The target is a reverse transcriptase from the 50 kb inversion clade, possibly just one domain of it.

Target sequence: MTDLGNLSYFLGMEFTHTSAGLLMHQSKYAKELLKRFNMSSCNPVSNQVETNLKLTCDEDGESVDATKFKQIVGSLRFLCNTRPDLIFGLGLVSRFMCNPKKSHMLAAKRLLRYVQGTTDYGVLFPTKSQKS

Starting antibody Fv, with heavy (H:) and light (L:) chains each numbered sequentially: VH: QVQLQQSDAELVKPGASVKISCKASGYTFTNYNMHWAKQKPEQGLEWIGYIIPSYGTTKYNEKFKGKATLTADKSSSTAYMQLNSLTSEDSAVYFCKREDLTHWGQGTTLTVSS VL: DIQMTQSPASLSVSVGETVTITCRASENVDDELAWYQQKQGKSPQLLVYAADMLADGVPSRFSGSGSGTQYSLKINSLQSEDFGSYYCQHHYGGTETFGGGTRLEIK

A model of the two together, with the target as the first chain:
């Protein structure tokens, strides 16, 4: 195992030393993900899910491109390796992979808007351990 | 009940500055970005920019860079737009609106007269 | 910036007729397009979002359609309360642009 303190890139992850510790992140992947879905310039949001949002099967709703929807969900799932904050929001939309509707696509796009505002987020490994 | 309450109409002289407020109620202020738009009679609507209240991050239409400054006060759930170096071209109704498109303020009329 | 060309600029029609207002974007806006109604002296009111999704409380005689660069708002069986101004708006690519507006007058 190479010394993680000297690594900047390992197994598709990026490592950045900060004053608070070692940050493991996927900023390059996040930016490429946004570019792939034409969301690099989108209006970011500070929260993943609108207040009181309830996603249903939306049987009467207009169907959307299921391939694009699955690609968005799959790409965000890989980002969860360094973005545990995305797990809940992604879980909500991934229930509709078989027959996604426009309401589901709008929710998935909101997750991308959240990522756009947070491309440098990651998992921090602090320089000091807490005793418990 | 979601409400965006804007400050009262303003009558000001050329060269002055004005600060328009937009007080949010009925929802968590930091959950939505706040946008601003300008409407002149017979010229339609123009987007000015937005602010992300949680972070204070802003983005402006290039036409309004240097003219408008957007701020937010989380403790009072209020967004602000300051307009500087006013001219008669700034006379308009200004709206705040929530980023999900569903709620607009009532509008603030600005009149700049010599 | 993405330009929005809205037509017609004004329209005079009778109650009960069907009206179509169009909006053309200079670039693909990927269904990130809304339609508003605005009464004189009032704020715009959302009619349609995401190109074809009817906002809550909007009568079913309103419908949106289109994709890419071409979008339309249709009003079936026009009612007297439908007079006013109508605007399209994109919010694609981190900016917003409104169409020039359509003034709908009832004969």
């Amino acid at each position: 195992m190479t010394d993680l303190g000297n690594l900047s890139y390992f197994l598709g992850m990026e490592f950045t030393h900060t004053s608070a510790g070692l940050l493991m992140h996927q900023s390059k992947y996040a930016k490429e993900l946004l570019k792939r879905f034409n969301m690099s310039s989108c209006n970011p949001v500070s929260n993943q899910v609108e207040t009181n949002l309830k996603l249903t099967c939306d049987e009467d709703g207009e169907s959307v491109d299921a391939t694009k929807f699955k690609q968005i969900v799959g790409s965000l799932r890989f980002l969860c390796n360094t973005r545990p904050d995305l797990i809940f929001g992604l879980g909500l939309v991934s229930r509709f992979m078989c027959n996604p509707k426009k309401s589901h696509m709008l929710a998935a796009k909101r997750l991308l808007r959240y990522v756009q505002g947070t491309t440098d987020y990651g998992v921090l490994f602090p320089t000091k351990s807490q005793k418990s | 009940q979601v409400q965006l309450q804007q400050s009262d109409a303003e009558l000001v002289k050329p060269g002055a500055s004005v600060k328009i407020s937009c007080k949010a109620s009925g929802y968590t202020f930091t959950n939505y970005n706040m946008h601003w738009a300008k409407q002149k009679p017979e010229q339609g609507l123009e987007w000015i920019g937005y602010i992300i209240p949680s972070y204070g991050t802003t983005k402006y239409n290039e036409k309004f860079k240097g003219k408008a400054t957007l701020t937010a006060d989380k403790s009072s759930s209020t967004a602000y737009m300051q307009l500087n170096s006013l001219t008669s071209e700034d006379s308009a109704v200004y709206f705040c609106k929530r980023e999900d498109l569903t709620h607009w303020g009532q509008g603030t009329t600005l009149t700049v007269s010599s | 910036d993405i330009q929005m060309t809205q037509s017609p600029a004004s329209l005079s029609v009778s109650v009960g007729e069907t009206v179509t207002i169009t909006c053309r974007a200079s670039e693909n806006v990927d269904d990130e397009l809304a339609w508003y109604q605005q009464k004189q002296g009032k704020s715009p009111q959302l009619l349609v979002y995401a190109a074809d999704m009817l906002a809550d409380g909007v009568p079913s005689r309103f419908s949106g359609s289109g994709s890419g660069t071409q979008y339309s708002l249709k009003i079936n069986s026009l009612q007297s309360e439908d007079f006013g101004s109508y605007y399209c708006q994109h919010h694609y690519g981190g900016t917003e642009t409104f169409g020039g507006g359509t003034r709908l007058e009832i004969k």

All structures and binding outcomes here are computed, and none has been checked by experiment.

Q: H:Asn33 hydrogen-bonds to the backbone of target Pro44 (unprefixed residues are the target's), L:Met53 packs against Lys102, and L:Gly93 grazes Ser41 and Cys42. Does H:N33V/L:M53D/L:G93Y improve predicted binding over the starting baseline?

A: No, it is a large regression, with no reliable pose. Valine cannot make asparagine's side-chain hydrogen bond, which may contribute.

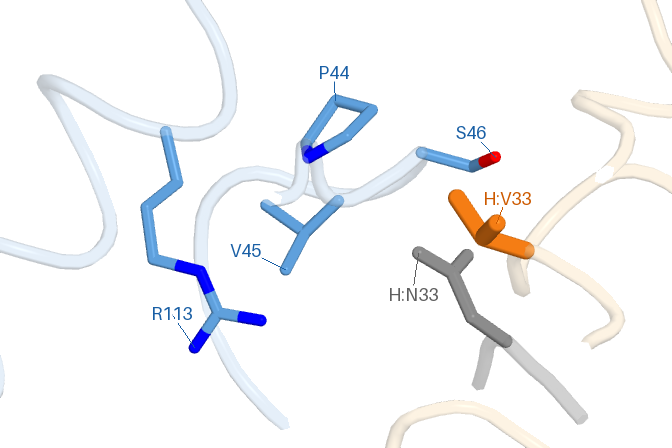
H:N33V near Pro44 and Ser46, with the old side chain gray, the new one orange and target residues blue. Throughout, dashed lines are the polar contacts of just the one model drawn; only those that persist from model to model count as bonds in the text.

Q: H:Asn31 hydrogen-bonds to Thr51 and Arg110, H:Tyr32 brushes Glu50 and Thr51, and L:Tyr49 brushes Leu106. L:Asp52 pairs with Lys102 but lies near Glu62. Say we introduce H:N31K/H:Y32F/L:Y49N/L:D52Y. Predicted gain, loss, or no real change?

A: A large loss. The antibody cannot be placed confidently. Lysine near Arg110 may be repelled, and tyrosine may crowd Glu62 and Lys102.

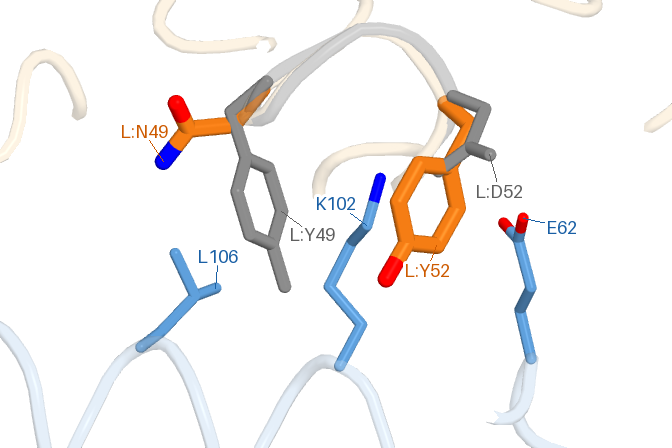
L:D52Y/L:Y49N laid onto the baseline pose, with Glu62, Lys102 and Leu106.

Q: H:N31D/H:Y55R/L:D30Y changes H:Asn31 again, along with H:Tyr55, which rests on Ser46, and L:Asp30, which forms salt bridges with Lys68 and Lys109. Claim: this candidate is predicted to bind better than the baseline. Agree or disagree?

A: Disagree; it fares far worse and finds no dependable pose. Removing the carboxylate between two lysines is a plausible cause.

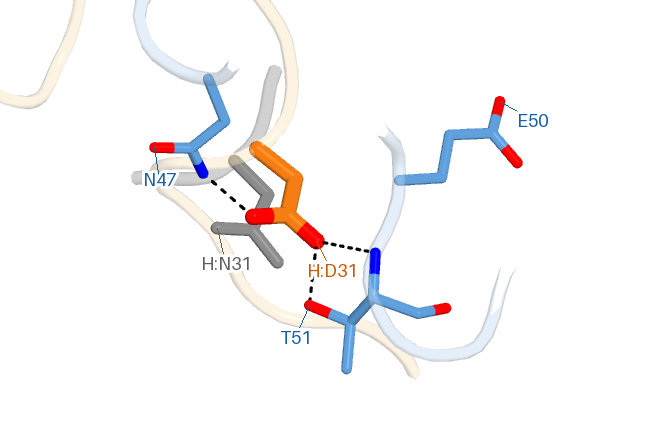
H:N31D with Asn47, Glu50 and Thr51.

Q: H:T30Y/H:Y32K/L:D30W/L:G94F replaces lightly touching H:Tyr32, lysine-bound L:Asp30, and H:Thr30 and L:Gly94, whose backbones bond to Ser46 and Ser41 respectively. True or false: predicted binding changes very little.

A: False; it deteriorates sharply, leaving the pose uncertain. Three new aromatic rings may be too bulky here, and tryptophan cannot form the salt bridges.

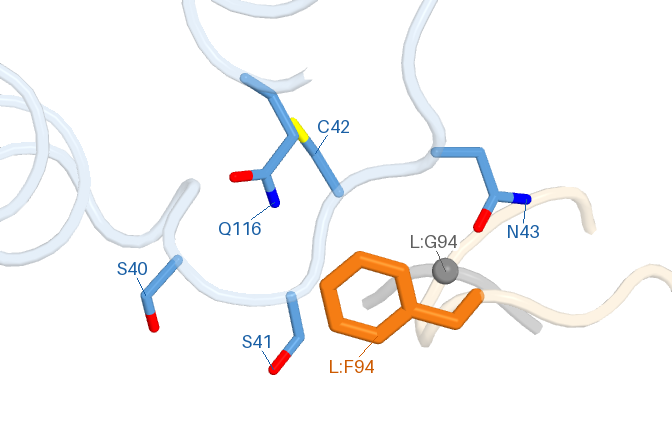
L:G94F with Ser41, Cys42 and Asn43.

Q: H:Thr58 has no steady target contact, while L:Asp52 sits by both Lys102 and Glu62. Briefly, what is the expected effect of H:T58A/L:D52S?

A: It is expected to enhance binding, and this candidate becomes the baseline. L:Ser52 hydrogen-bonds to both Glu62 and Lys102, while H:Ala58 makes no steady contact. H:Asn31 now packs against Asn47 and H:Tyr50 bonds to Asn43, although L:Asp31 comes near Glu62's like charge. A neutral hydroxyl probably suits this mixed-charge spot because it can partner either residue without repulsion, though neither mutation is tested alone.

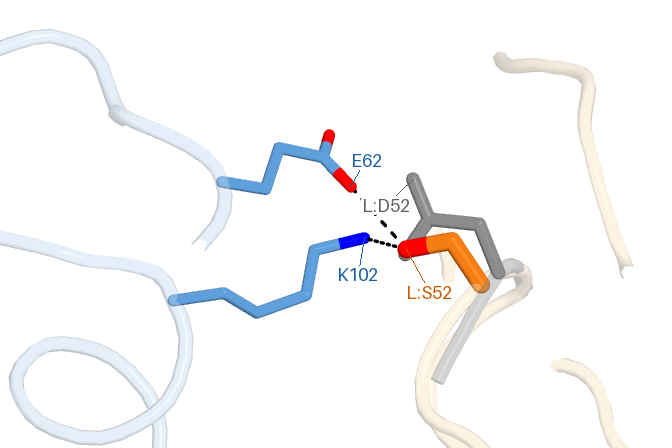
L:D52S with Glu62 and Lys102.

Q: H:Asn31 contacts Asn47, Thr51 and Arg110, L:Met53 lies against Lys102, and L:Gly94 shares a backbone bond with Ser41. Does H:N31H/L:M53I/L:G94I make the binder less effective in the prediction?

A: Yes, much less. Yet all those contacts survive, L:Ile94 adds packing on Ser41, L:Glu32 pairs with Lys109, and L:Glu96 bonds to Asn43. The contacts do not explain this result.

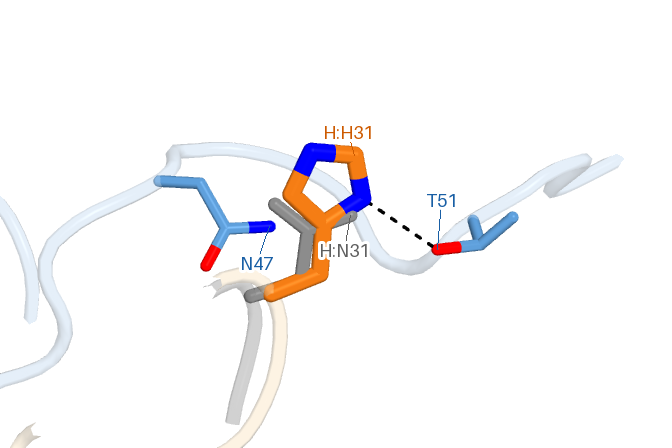
H:N31H with Asn47 and Thr51.

Q: H:Tyr50 bonds to and packs against Asn43, H:Tyr55 rests on Ser46, L:Asp31 pairs with Lys102, and L:Tyr92 skims Asn38. Is H:Y50W/H:Y55A/L:D31E/L:Y92E a predicted improvement?

A: No, a regression. H:Trp50 keeps Asn43 and adds Pro44, L:Glu31 keeps its salt bridge, and L:Glu92 reaches Asn43 and Arg113. However, H:Ala55 loses Ser46, H:Asn31 loses Arg110, and H:Tyr32 stops packing on Glu50. The loosened heavy-chain grip may outweigh the additions.

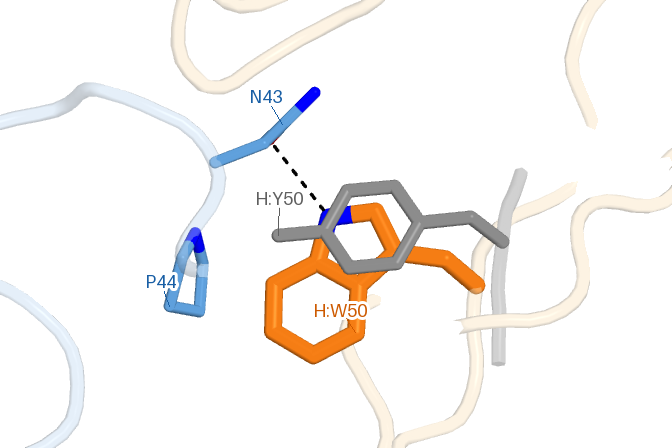
H:Y50W with Asn43 and Pro44.

Q: Suppose we make H:Y32K/H:Y50H/L:S52M/L:Y92L, replacing the tyrosines at Glu50, Asn43 and Asn38, respectively, and the serine bridging Glu62 and Lys102. Does the model give a gain, a loss, or no real change?

A: A large loss, with no trustworthy pose. Methionine lacks serine's hydroxyl, and three smaller or slimmer replacements for tyrosine may leave gaps.

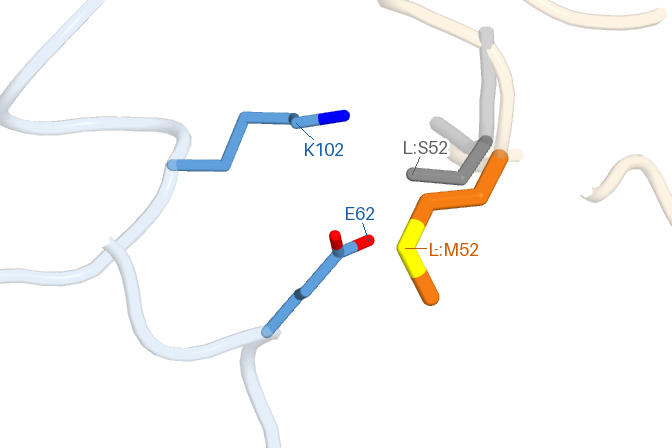
L:S52M laid onto the baseline pose, with Glu62 and Lys102.

Q: H:Y55H/L:G94S alters the ring on Ser46 and the glycine bonded to Ser41. Claim: the modelled binding beats the baseline's. Agree or disagree?

A: Disagree; it is worse. L:Ser94 keeps the backbone bond and packs on Ser41, but H:His55 leaves Ser46 and only grazes Tyr121. H:Asn33 picks up Ser46, while H:Thr30 and H:Asn31 lose their hydrogen bonds to Ser46, Thr51 and Arg110. As with alanine at H:55, this suggests that tyrosine helps seat the neighbouring heavy-chain loop.

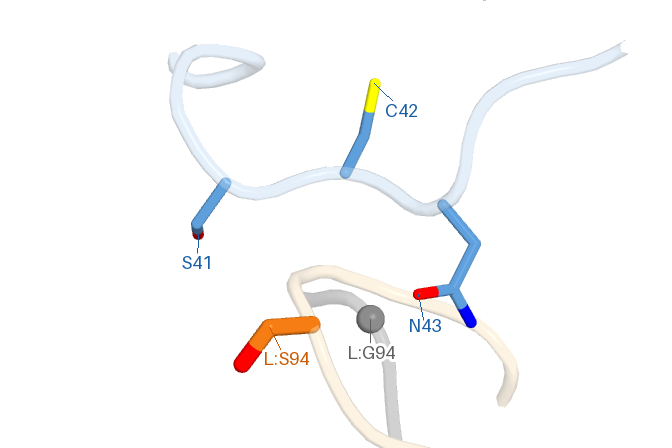
L:G94S with Ser41, Cys42 and Asn43.

Q: H:Leu101 has no steady contact, framework residue L:Tyr49 packs against Leu106, and L:Tyr92 skims Asn38. True or false: H:L101R/L:Y49R/L:Y92W leaves predicted binding about the same.

A: False; binding improves, and these mutations enter the baseline. L:Trp92 packs against Asn38 and Met39, whereas L:Arg49 only brushes Leu106 and H:Arg101 has no steady partner. Lys109 gains a salt bridge from L:Glu32 and a backbone bond with L:Asp30, though H:Glu99 now lies near Glu50. The broader indole ring plausibly covers surface that tyrosine hardly reaches, but its contribution is not isolated.

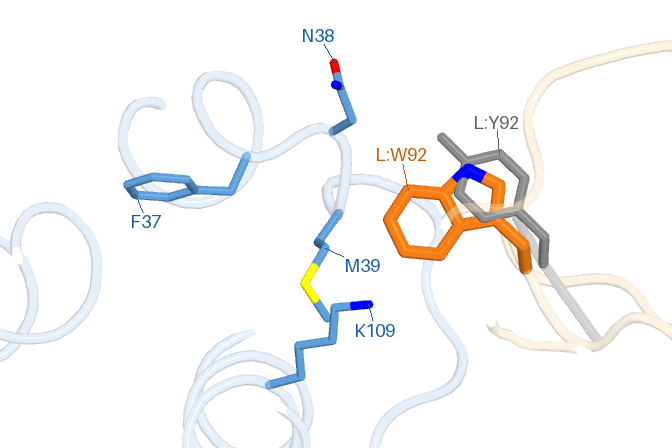
L:Y92W with Phe37, Asn38, Met39 and Lys109.

Q: H:Asn33 and H:Ile52 hold Pro44, H:Tyr50 holds Asn43, and L:Gly94 bonds to Ser41. In short, what should we expect from H:N33Q/H:Y50T/H:I52L/L:G94N?

A: Binding is expected to diminish greatly, and no convincing pose emerges. All four residues grip one target loop, where even conservative changes in length or branching may spoil the fit.

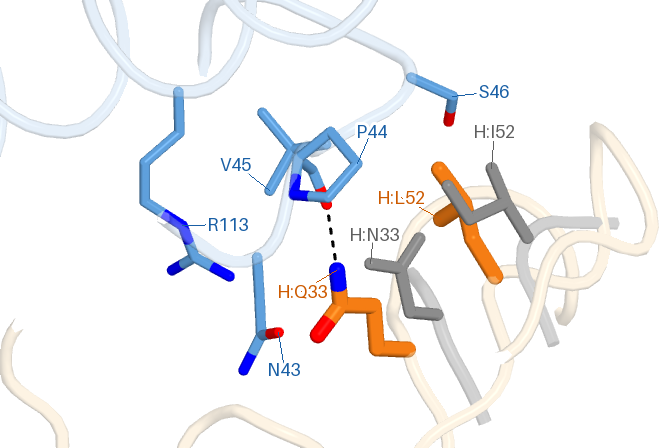
H:N33Q/H:I52L with Asn43, Pro44, Val45 and Ser46.

Q: L:Asp30 pairs with Lys68 and Lys109, L:Glu32 pairs with Lys109, and L:Gly93 and L:Thr95 lightly touch Ser41 and Asn43, respectively. Does L:D30F/L:E32F/L:G93S/L:T95I weaken predicted binding?

A: Yes, greatly, and the pose is unresolved. Removing both acids probably leaves these lysines without a countercharge.

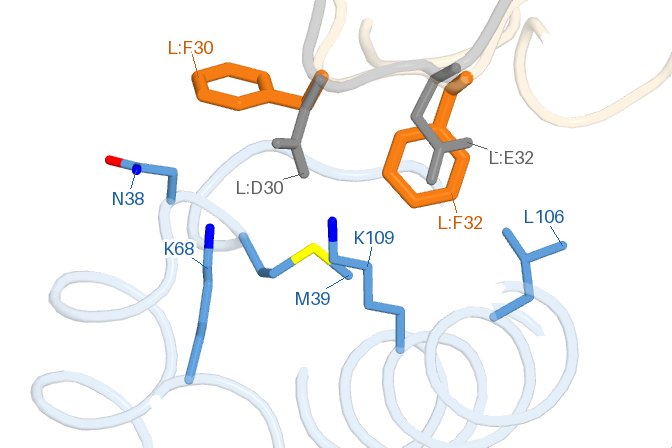
L:D30F/L:E32F with Met39, Lys68, Leu106 and Lys109.

Q: H:Tyr32 now packs on Thr51 and bonds to its backbone, L:Asp30 holds its two lysines, and L:Met53 lies along Lys102, Ser103 and Leu106. Does H:Y32V/L:D30I/L:M53D improve the computed binding?

A: No, it is a large regression without a credible pose. Each mutation removes suitable chemistry: a hydrogen-bonding ring, a negative charge, and a flexible nonpolar chain. Any could be responsible.

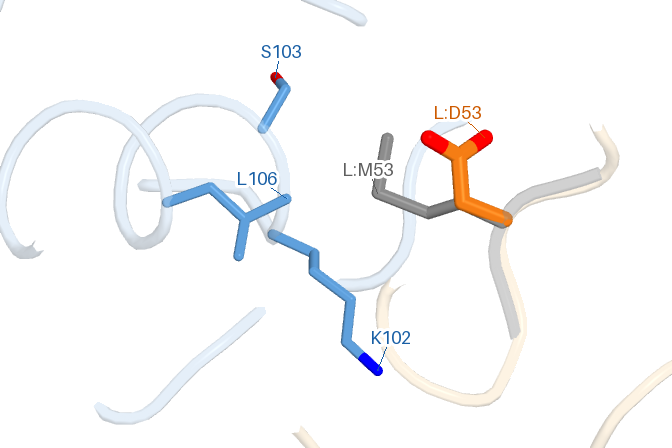
L:M53D laid onto the baseline pose, with Lys102, Ser103 and Leu106.

Q: H:Ser54 hydrogen-bonds to Ser46, H:Asp100 sits near like-charged Glu50, L:Glu32 pairs with Lys109, and L:Ser52 bridges Glu62 and Lys102. Say we build H:S54Y/H:D100A/L:E32M/L:S52N. Predicted gain, loss, or no real change?

A: A gain, and all four mutations carry forward. H:Tyr54 packs against Ser46, L:Met32 packs against Leu106 and Lys109, and L:Asn52 keeps both hydrogen bonds. H:Ala100 only grazes the target, but H:Arg101 now forms a salt bridge with Glu50, H:Glu99 no longer crowds that charge, and L:Glu96 bonds to Asn43. Relieved repulsion and added packing likely share the credit. The salt bridge from L:32 appears dispensable, at least with L:Asp30 present.

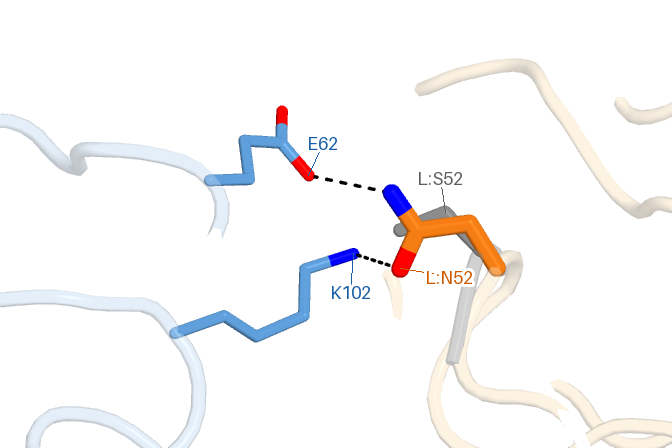
L:S52N with Glu62 and Lys102.

Q: H:Ile52 packs against Pro44, and L:Gly93 skims Ser41 through Asn43. Claim: H:I52R/L:G93T is a better binder in the model. Agree or disagree?

A: Disagree; it is predicted to bind worse. H:Arg52 still touches Pro44, L:Thr93 bonds to Ser41's backbone, and L:Trp92 and H:Asn33 add loop contacts. But H:Thr30 and H:Tyr54 lose Ser46, and H:Glu99 loses its salt bridge to Arg113. The larger side chains may shift the antibody along the loop, sacrificing more useful contacts than they add.

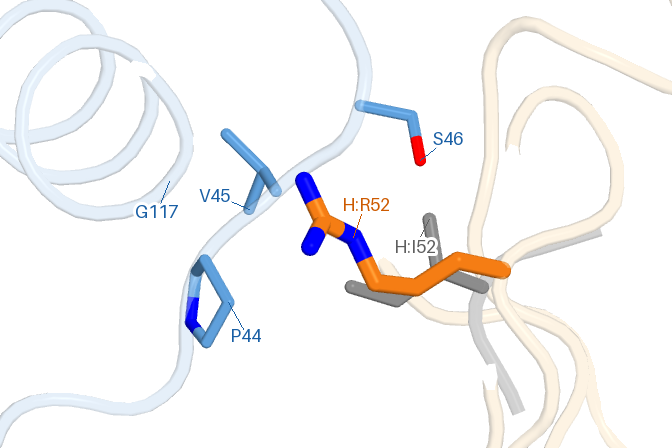
H:I52R with Pro44, Val45, Ser46 and Gly117.

Q: L:Met32 covers Leu106 and Lys109, L:Ala51 grazes Lys102, L:Met53 covers Lys102 and Leu106, and L:Trp92 covers Asn38 and Met39. True or false: L:M32I/L:A51Y/L:M53E/L:W92E hardly alters predicted binding.

A: False; it deteriorates severely, and placement becomes unreliable. Two glutamates replace nonpolar packing groups, which suggests that acids do not help everywhere on this lysine-rich face.

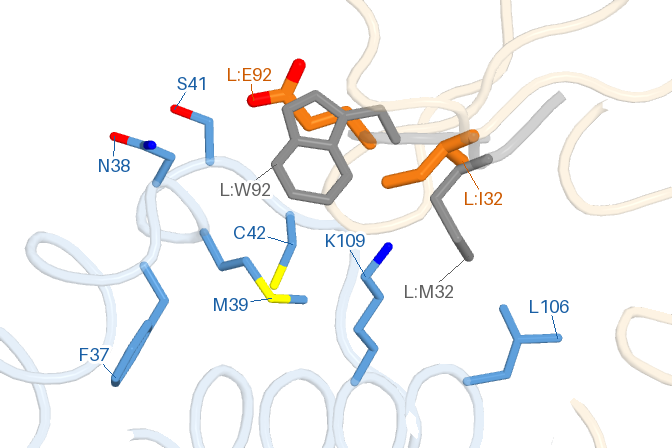
L:W92E/L:M32I laid onto the baseline pose, with Asn38, Met39, Leu106 and Lys109.

Q: L:Asp31 pairs with Lys102, L:Met32 packs on Leu106 and Lys109, and L:Ala50 touches Leu106 while its backbone bonds to Lys102. Put briefly, what is the expected effect of L:D31N/L:M32Q/L:A50W?

A: Binding is expected to fall sharply. L:Trp50 keeps the backbone bond and packs against Lys102, Leu106 and Lys109, but L:Asn31 only brushes Lys102 and L:Gln32 only brushes Met39. L:Asp30 also loses its Lys68 salt bridge and its backbone bond with Lys109. The bulky ring may displace its neighbours, and its packing apparently cannot make up for their lost contacts.

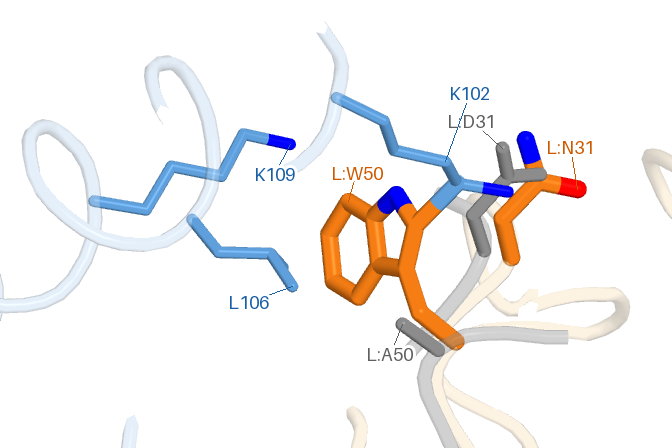
L:A50W/L:D31N with Lys102, Leu106 and Lys109.

The best design overall is the baseline carrying H:S54Y/H:T58A/H:D100A/H:L101R and L:E32M/L:Y49R/L:D52N/L:Y92W. It has a confidently modelled interface and is predicted to bind far better than the start.

Final sequence: VH: QVQLQQSDAELVKPGASVKISCKASGYTFTNYNMHWAKQKPEQGLEWIGYIIPYYGTAKYNEKFKGKATLTADKSSSTAYMQLNSLTSEDSAVYFCKREARTHWGQGTTLTVSS VL: DIQMTQSPASLSVSVGETVTITCRASENVDDMLAWYQQKQGKSPQLLVRAANMLADGVPSRFSGSGSGTQYSLKINSLQSEDFGSYYCQHHWGGTETFGGGTRLEIK

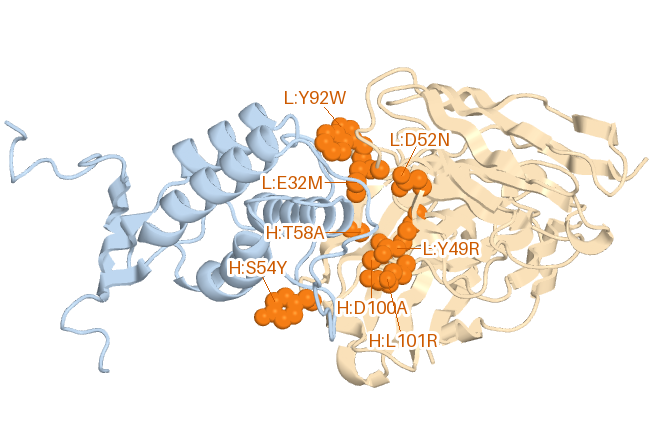
The final complex, with the target pale blue, the binder pale orange and side chains that differ from the start as orange spheres.

Because the mutations come in groups, preferences at single positions remain inferences. The predictions favor acids aimed at the target's basic residues: L:Asp30 at Lys68 and Lys109, L:Asp31 at Lys102, and H:Glu99 at Arg110 and Arg113. Near Glu50 they favor a neutral H:100 beside H:Arg101, and between Glu62 and Lys102 a small, neutral hydrogen-bonding L:52, such as serine or asparagine.

They also favor nonpolar packing, with L:Met32, L:Met53 and a small L:Ala50 around Leu106, and L:Trp92 over Asn38 and Met39. The loop from Ser41 to Asn47 is held by L:Gly94, H:Tyr50, H:Ile52 and the tyrosines at H:54 and H:55, while H:Thr30 through H:Asn33 supply hydrogen bonds to Pro44, Ser46, Thr51 and Arg110.

The predictions disfavor removing the acids at L:30 and L:31, putting acids at L:53 or L:92, enlarging L:Ala50 or the glycines at L:93 and L:94, and trading the established heavy-chain contacts for new ones.